Designing a minibinder against a nucleotidyltransferase domain-containing protein

The binder covers a surface made mostly of one helix and nearby loops on its target, a nucleotidyltransferase domain-containing protein. Aromatic and aliphatic side chains lie exposed there among lysines, arginines and aspartates, and the 63-residue minibinder meets them with two helices. All structures and changes in binding here come from computation, not measurement.

Target sequence: MPDDILSTIKNTILDAASKKNVSIEKIILFGSRARGDYTHKSDWDVVIITTTPLKKPLFWDLYIEIKRELTKNKIPADIIIIPKSIFEKKKRVVGNVAYYANKEGKIIWRKSSKRSKDGLKKQKMTY

Starting binder sequence: NDQKEYLKRNFKREIKEFIEFAKEAAKDISEGASVEEIEQYIKQFRQFYELLIDILKLIIEAQ

Structure prediction before any mutation:
């Protein structure tokens, strides 16, 4: 059940980020599983976009916890953690992981929009 | 088999990440890391080691 695996990946990431007070902007599946040309043996490739850059001690704490929990669940996905600023800068650079995540990725989770009425409603659609 | 090869690729990628982590730790220690920073590295090295061992156990189980 690929959807059960994606939910496990998503919840593992969100739980680890919450414990460490890391704000996640979005989580993107990319690679063969996003393109639809995968086999049951294909890797899970996931980009985690944080709202702000993480200092290195926090980056490694988050990375290691996510990888350990996914490995315990027998889903040793390849994860990449980058801040929104780097994602936006590199998403047009061919060869960069951000380019492929932006071009072919599927957003499996995104932070909710906070845009609401202040007497005037603006339409703000997520990706 | 294919599951075993997938886990071997995953282990190789995690070794690359471990090397980057270790380089950062070595740099910080050589530049005078505090007691708190070194204690953090001890915890992180232990946790990373456990991750690598868990992947190796999965490779064994895939035999």
């Amino acid at each position: 059940m690929p959807d059960d695996i994606l939910s496990t990946i998503k919840n593992t990431i969100l739980d680890a980020a919450s414990k460490k007070n890391v704000s996640i902007e979005k989580i993107i599946l990319f690679g063969s599983r996003a393109r639809g040309d995968y086999t049951h043996k294909s890797d899970w490739d996931v980009v985690i976009i944080t709202t702000t850059p993480l200092k290195k001690p926090l980056f490694w704490d988050l990375y290691i916890e996510i990888k350990r929990e996914l490995t315990k669940n027998k889903i040793p996905a390849d994860i990449i953690i980058i801040p929104k600023s780097i994602f936006e800068k590199k998403k047009r650079v061919v060869g960069n992981v951000a380019y492929y995540a932006n071009k072919e990725g599927k957003i499996i989770w995104r932070k909710s929009s906070k845009r609401s009425k202040d007497g005037l409603k603006k339409q703000k659609m997520t990706y | 088999n294919d599951q075993k090869e997938y886990l071997k690729r995953n282990f190789k990628r995690e070794i690359k990440e471990f090397i980057e982590f270790a380089k950062e730790a070595a740099k910080d220690i050589s530049e005078g890391a505090s007691v708190e920073e070194i204690e953090q590295y001890i915890k992180q090295f232990r946790q990373f080691y456990e991750l690598l061992i868990d992947i190796l156990k999965l490779i064994i189980e895939a035999q």

Each mutant is made from the running best, initially the starting binder, and compared with it.

1. Problem: Does binding survive E24→D intact? Solution: Yes, and it is predicted to improve. On the binder's first helix, the shorter acid keeps the salt bridge to target K56 and the hydrogen bond to W60, while packing less on that ring. Elsewhere, binder N10 gains a hydrogen bond to target D78, and binder R13 loses its salt bridge to target D43. Aspartate may hold the same partners with less flexibility to give up. D24 is carried forward.

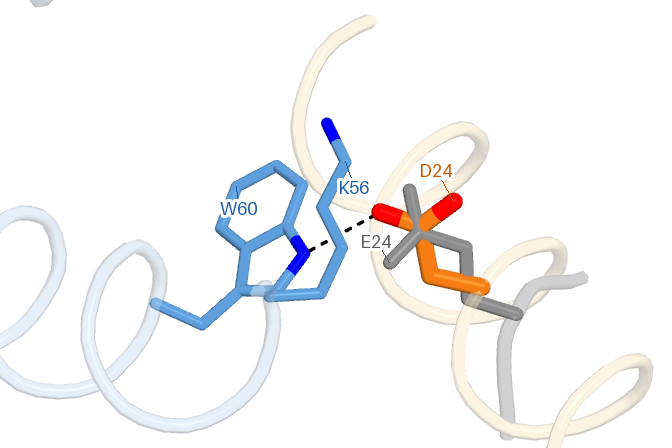
E24→D beside target K56 and W60, with the old side chain gray, the new one orange and target residues blue. Each close-up shows one of several predicted models, with close polar atoms joined by dashes; the text follows the consensus of the predictions, so the two can differ.

2. Problem: Would you expect D24→V to help this binder engage the target? Solution: No, it is predicted to hinder engagement greatly. Valine still rests against target K56, but can form neither the salt bridge to it nor the hydrogen bond to W60, which probably accounts for the loss.

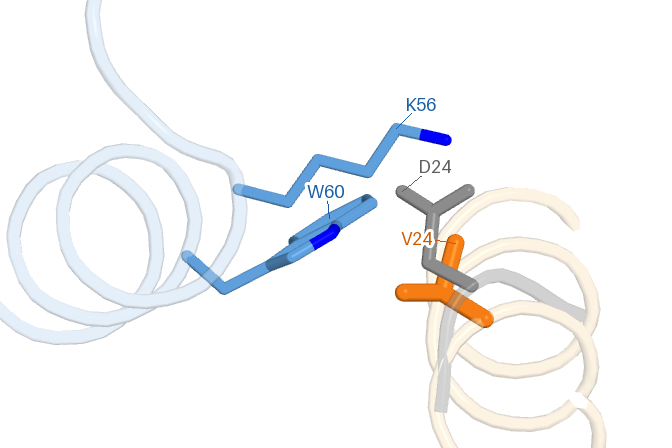
D24→V beside target K56 and W60.

3. Problem: What's the binding outcome of F48→V? Solution: A large predicted reduction. From the binder's second helix, phenylalanine spans target W60, Y63 and I64, whereas valine reaches only I64. Binder Q44 also loses its hydrogen bonds to the target. The small side chain likely leaves this hydrophobic patch poorly covered.

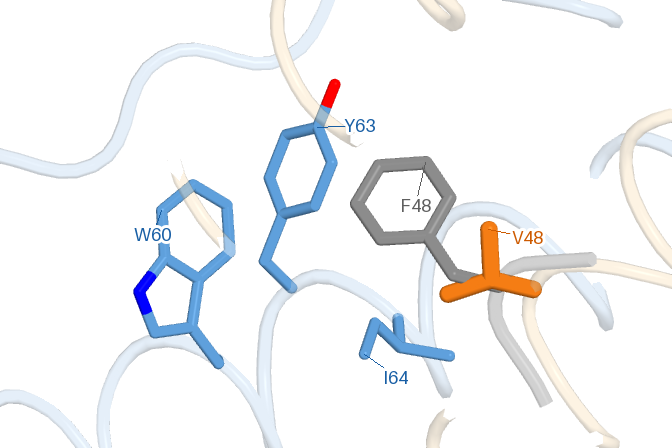
F48→V with target W60, Y63 and I64.

4. Problem: Compare the E14→Y mutant with the running best: which binds the target more tightly? Solution: The running best, by a wide predicted margin. The first-helix glutamate hydrogen-bonds to target Y63 and pairs with the charge of K67. Tyrosine is bulkier and neutral, but the mutant cannot be placed reliably on the target, so its contacts are unknown.

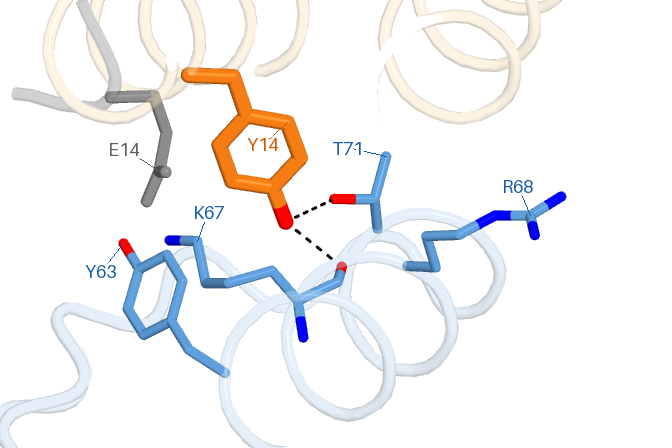
E14→Y with target Y63, K67, R68 and T71.

5. Problem: Say whether D2→Q hurts or helps binding to the target. Solution: Neither, as modelled. Near the binder's amino terminus, glutamine stays against target K41 but gives up the salt bridge, suggesting that this charge pair contributes little. D2 stays.

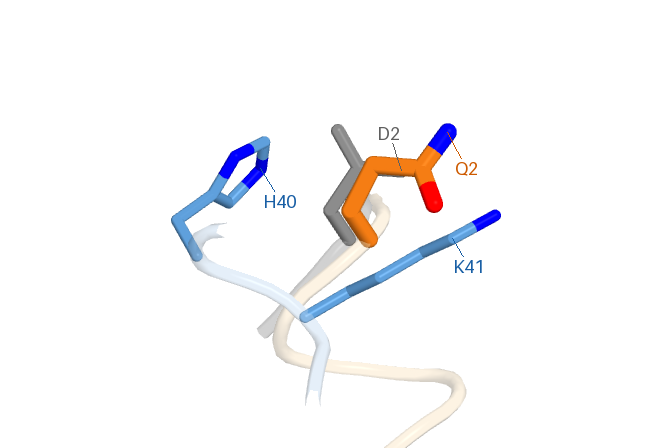
D2→Q near target H40 and K41.

6. Problem: Judge the D24→W mutant: does binding to the target drop? Solution: Yes, predicted binding drops. Tryptophan lies against target K56, P57 and W60, but lacks aspartate's salt bridge and hydrogen bond. Its broad surface may partly compensate, since it fares less badly than valine.

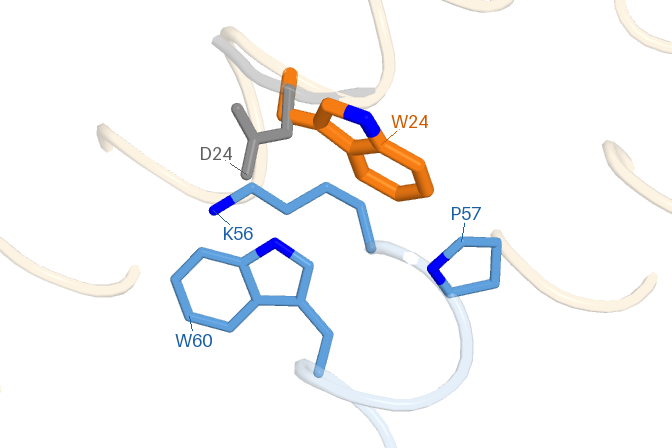
D24→W with target K56, P57 and W60.

7. Problem: Does binding survive D24→A intact? Solution: No, it is predicted to weaken sharply. Alanine only grazes target K56 and W60 and makes no polar bond to either. Together with valine and tryptophan, this points to a need for an acid here.

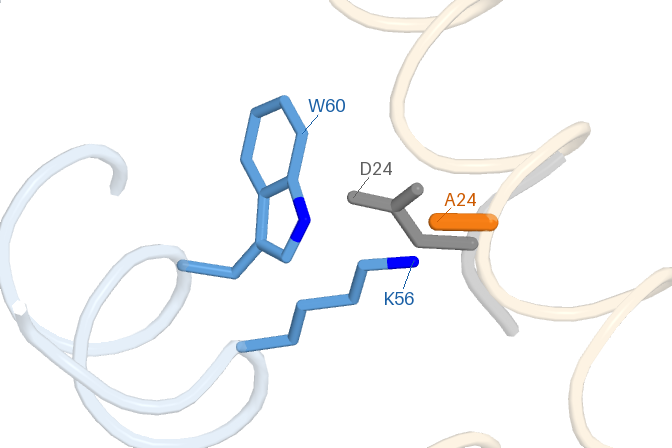
D24→A beside target K56 and W60.

8. Problem: Would you expect L58→F to help this binder engage the target? Solution: No, the prediction is that it hinders engagement. Late in the second helix, leucine touches target K74, and the ring adds T71 and K72. However, binder Y6, L7 and N10 each lose a contact with target P76, while Y6 and N10 find other hydrogen bonds. The extra bulk may shift how the first helix sits.

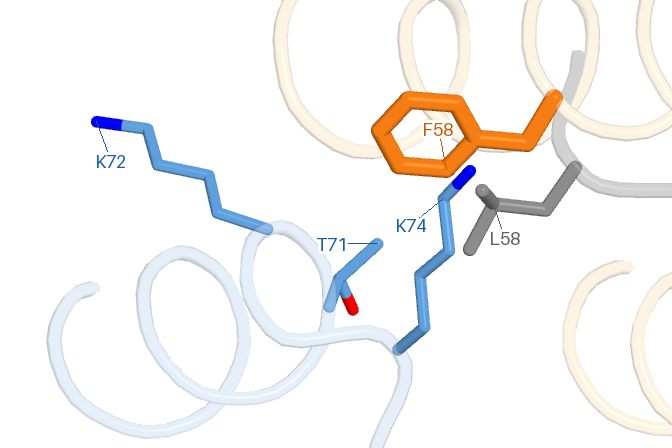
L58→F with target T71, K72 and K74.

9. Problem: What's the binding outcome of E17→F together with L51→Y? Solution: A steep reduction in computed binding. Binder F17 adds target W60 to its contact with Y63. Binder Y51 keeps leucine's contacts with target K67, R68 and T71 and adds a hydrogen bond to T71. Despite these gains, the first helix again loses contacts with target P76. The larger rings may disturb the fit, but neither can be blamed alone.

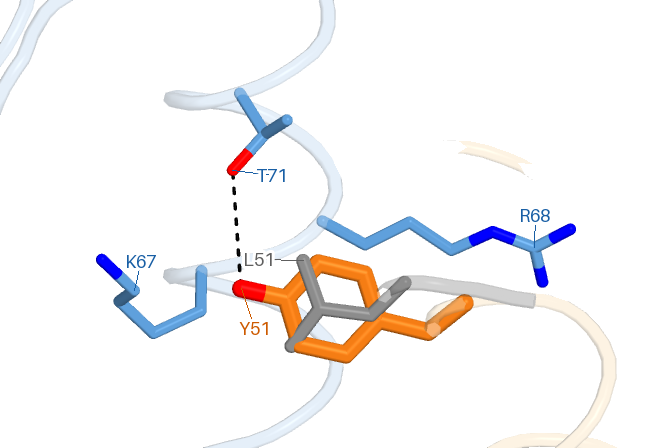
L51→Y with target K67, R68 and T71.

10. Problem: Compare the Q40→R mutant with the running best: which binds more tightly? Solution: Neither; their predicted binding looks equivalent. On the second helix, arginine replaces a hydrogen bond to target D61 with a salt bridge and also touches P57. One polar link may simply be worth about as much as the other. Q40 stays.

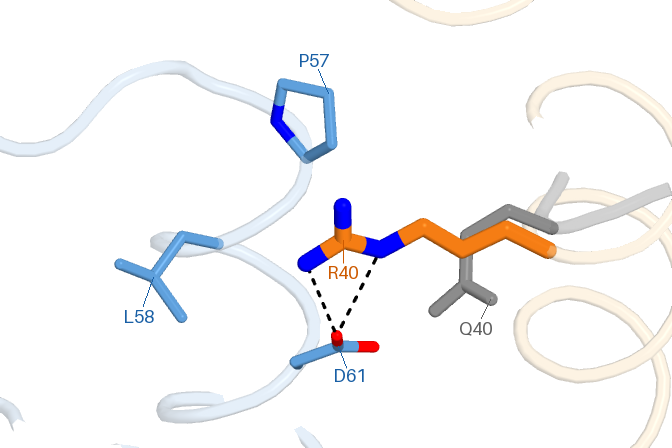
Q40→R near target P57, L58 and D61.

11. Problem: Say whether E14→V hurts or helps binding. Solution: It hurts predicted binding badly. Valine hardly reaches target Y63 and K67, so the hydrogen bond and salt bridge vanish, and binder contacts around target P76 rearrange. As tyrosine also fares poorly, glutamate's combination of reach and charge seems important.

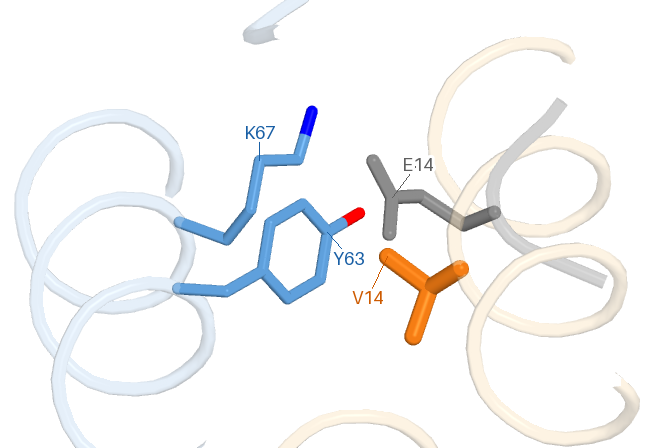
E14→V beside target Y63 and K67.

12. Problem: Judge the D2→E mutant: does binding drop? Solution: No, it is expected to hold steady. Glutamate touches target K41 but, despite its charge, does not keep the salt bridge. As with glutamine, that bond appears dispensable. The running best is unchanged.

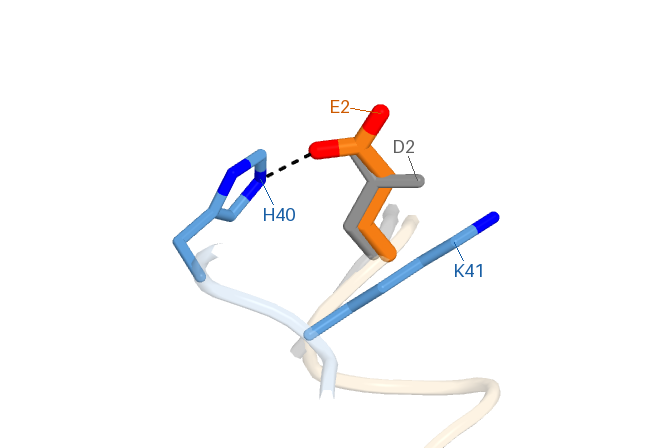
D2→E near target H40 and K41.

13. Problem: Does binding survive Y6→K together with N10→Y intact? Solution: Yes, and modelled binding improves. Binder position 6 leaves target D43 and P76 for K41, coming near the like charge of R33. Binder Y10 gives up asparagine's hydrogen bonds to target D78 and the P76 backbone, but lies against K67 and P76 and hydrogen-bonds to T71. A ring with a polar tip plausibly suits this mixed surface, though neither mutation is tested alone. Both are carried forward.

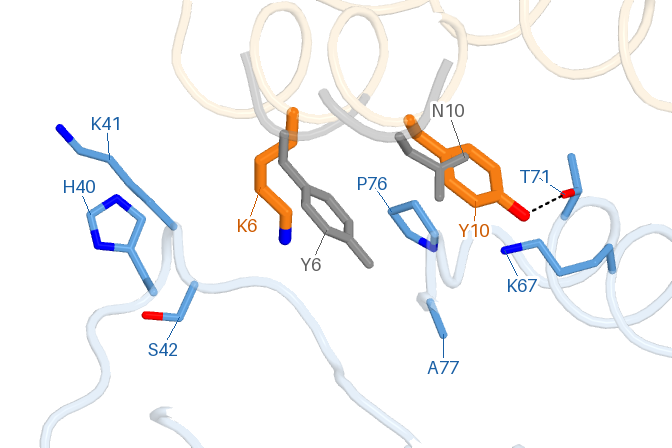
Y6→K and N10→Y with target H40, K41, S42, K67, T71, P76 and A77.

14. Problem: Would you expect R9→L together with E17→L to help this binder engage the target? Solution: No, predicted engagement seems unaffected. Binder L9 loses arginine's salt bridge to target D43 and finds no lasting partner, while binder L17 touches target W60 as well as Y63. The effects may cancel, or both may be small. Neither mutation is kept.

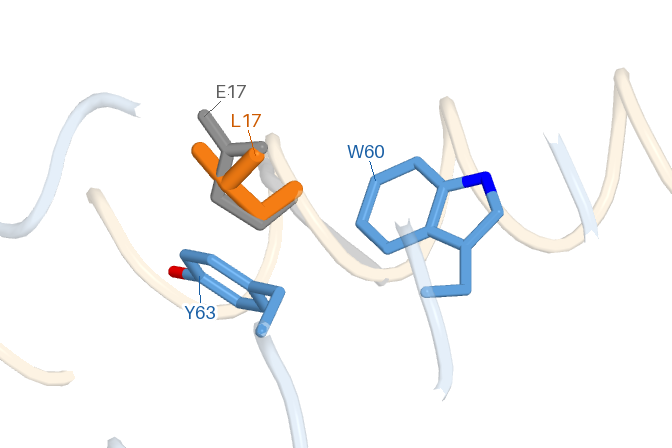
E17→L beside target W60 and Y63.

15. Problem: What's the binding outcome of Q44→N? Solution: A predicted improvement. On the second helix, asparagine retains the hydrogen bond to the backbone of target P57 and the contact with I64. It loses the hydrogen bond to target D61 but settles against D61 and W60. Binder E37 and Q40 also gain packing on target P57, so the shorter amide may let this helix sit closer. N44 is carried forward.

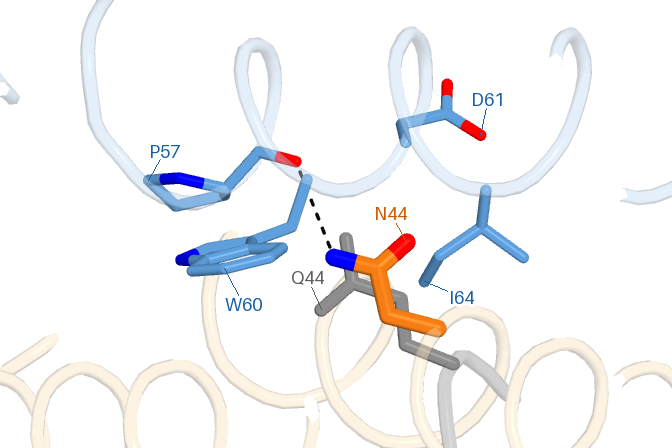
Q44→N with target P57, W60, D61 and I64.

16. Problem: Compare the D54→E mutant with the running best: which binds more tightly? Solution: Neither; they are computed to be about equal. The longer acid, on the second helix, trades a salt bridge with target R68 for contact with T71, and binder K43 loses its salt bridge to target D61. These pairs are perhaps too exposed to matter much. D54 stays.

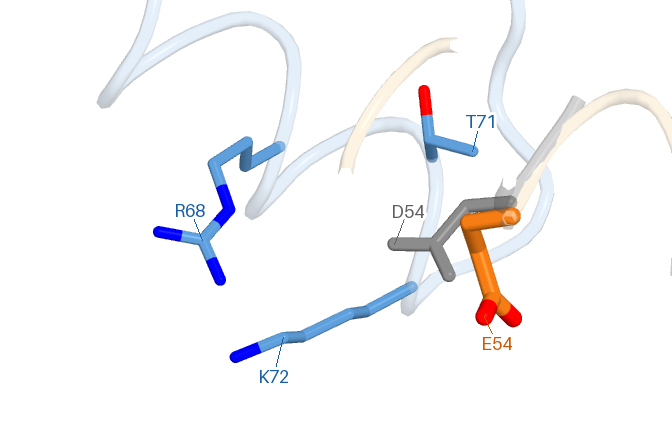
D54→E near target R68, T71 and K72.

17. Problem: Say whether F48→I hurts or helps binding. Solution: It hurts, according to the prediction. Like valine, isoleucine keeps target I64 but loses W60 and Y63. Hydrophobicity alone seems insufficient without the breadth of the ring, and F48 stays.

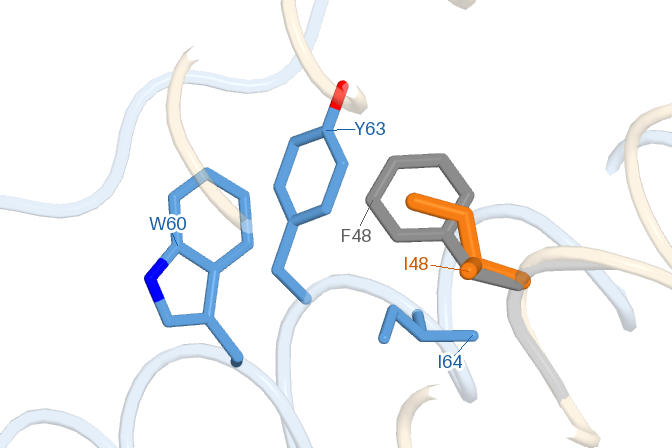
F48→I with target W60, Y63 and I64.

The overall best is mutant 15, which carries Y6→K, N10→Y, E24→D and Q44→N. It is predicted to bind far better than the starting design, and its interface is modelled with confidence.

Final binder sequence: NDQKEKLKRYFKREIKEFIEFAKDAAKDISEGASVEEIEQYIKNFRQFYELLIDILKLIIEAQ

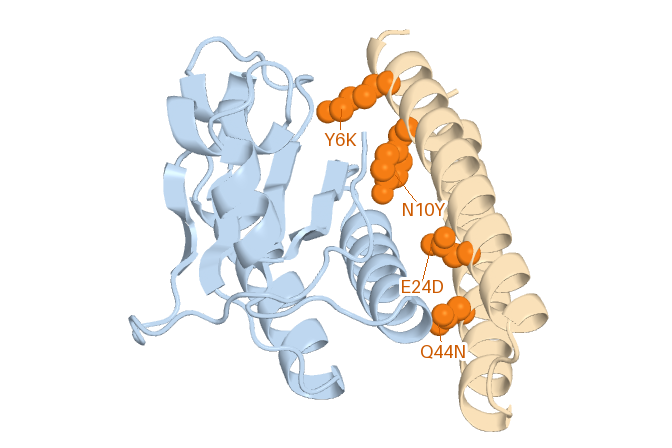
The whole final complex, with the target pale blue, the binder pale orange and side chains that differ from the start as orange spheres.

Against this target, the predictions favor an aromatic anchor supported by two acids. Binder position 48 does best with phenylalanine across target W60, Y63 and I64. Binder position 14 favors glutamate, reaching target Y63 and K67, and position 24 favors aspartate, bonded to target K56 and W60. A short amide at binder position 44 suits the backbone of target P57, and binder K6 and Y10 are favored as a pair beside the target's loops.

The predictions argue against neutral replacements for the acids at binder positions 14 and 24, smaller branched side chains at 48, phenylalanine at 58, and the combination of F17 and Y51. Binder positions 2, 40 and 54 tolerate the polar alternatives tried, and 9 and 17 accept leucines together. Added contact alone is a poor guide: predicted binding gains twice from shortening a side chain while keeping its chemistry, and falls for several larger side chains that touch more of the target.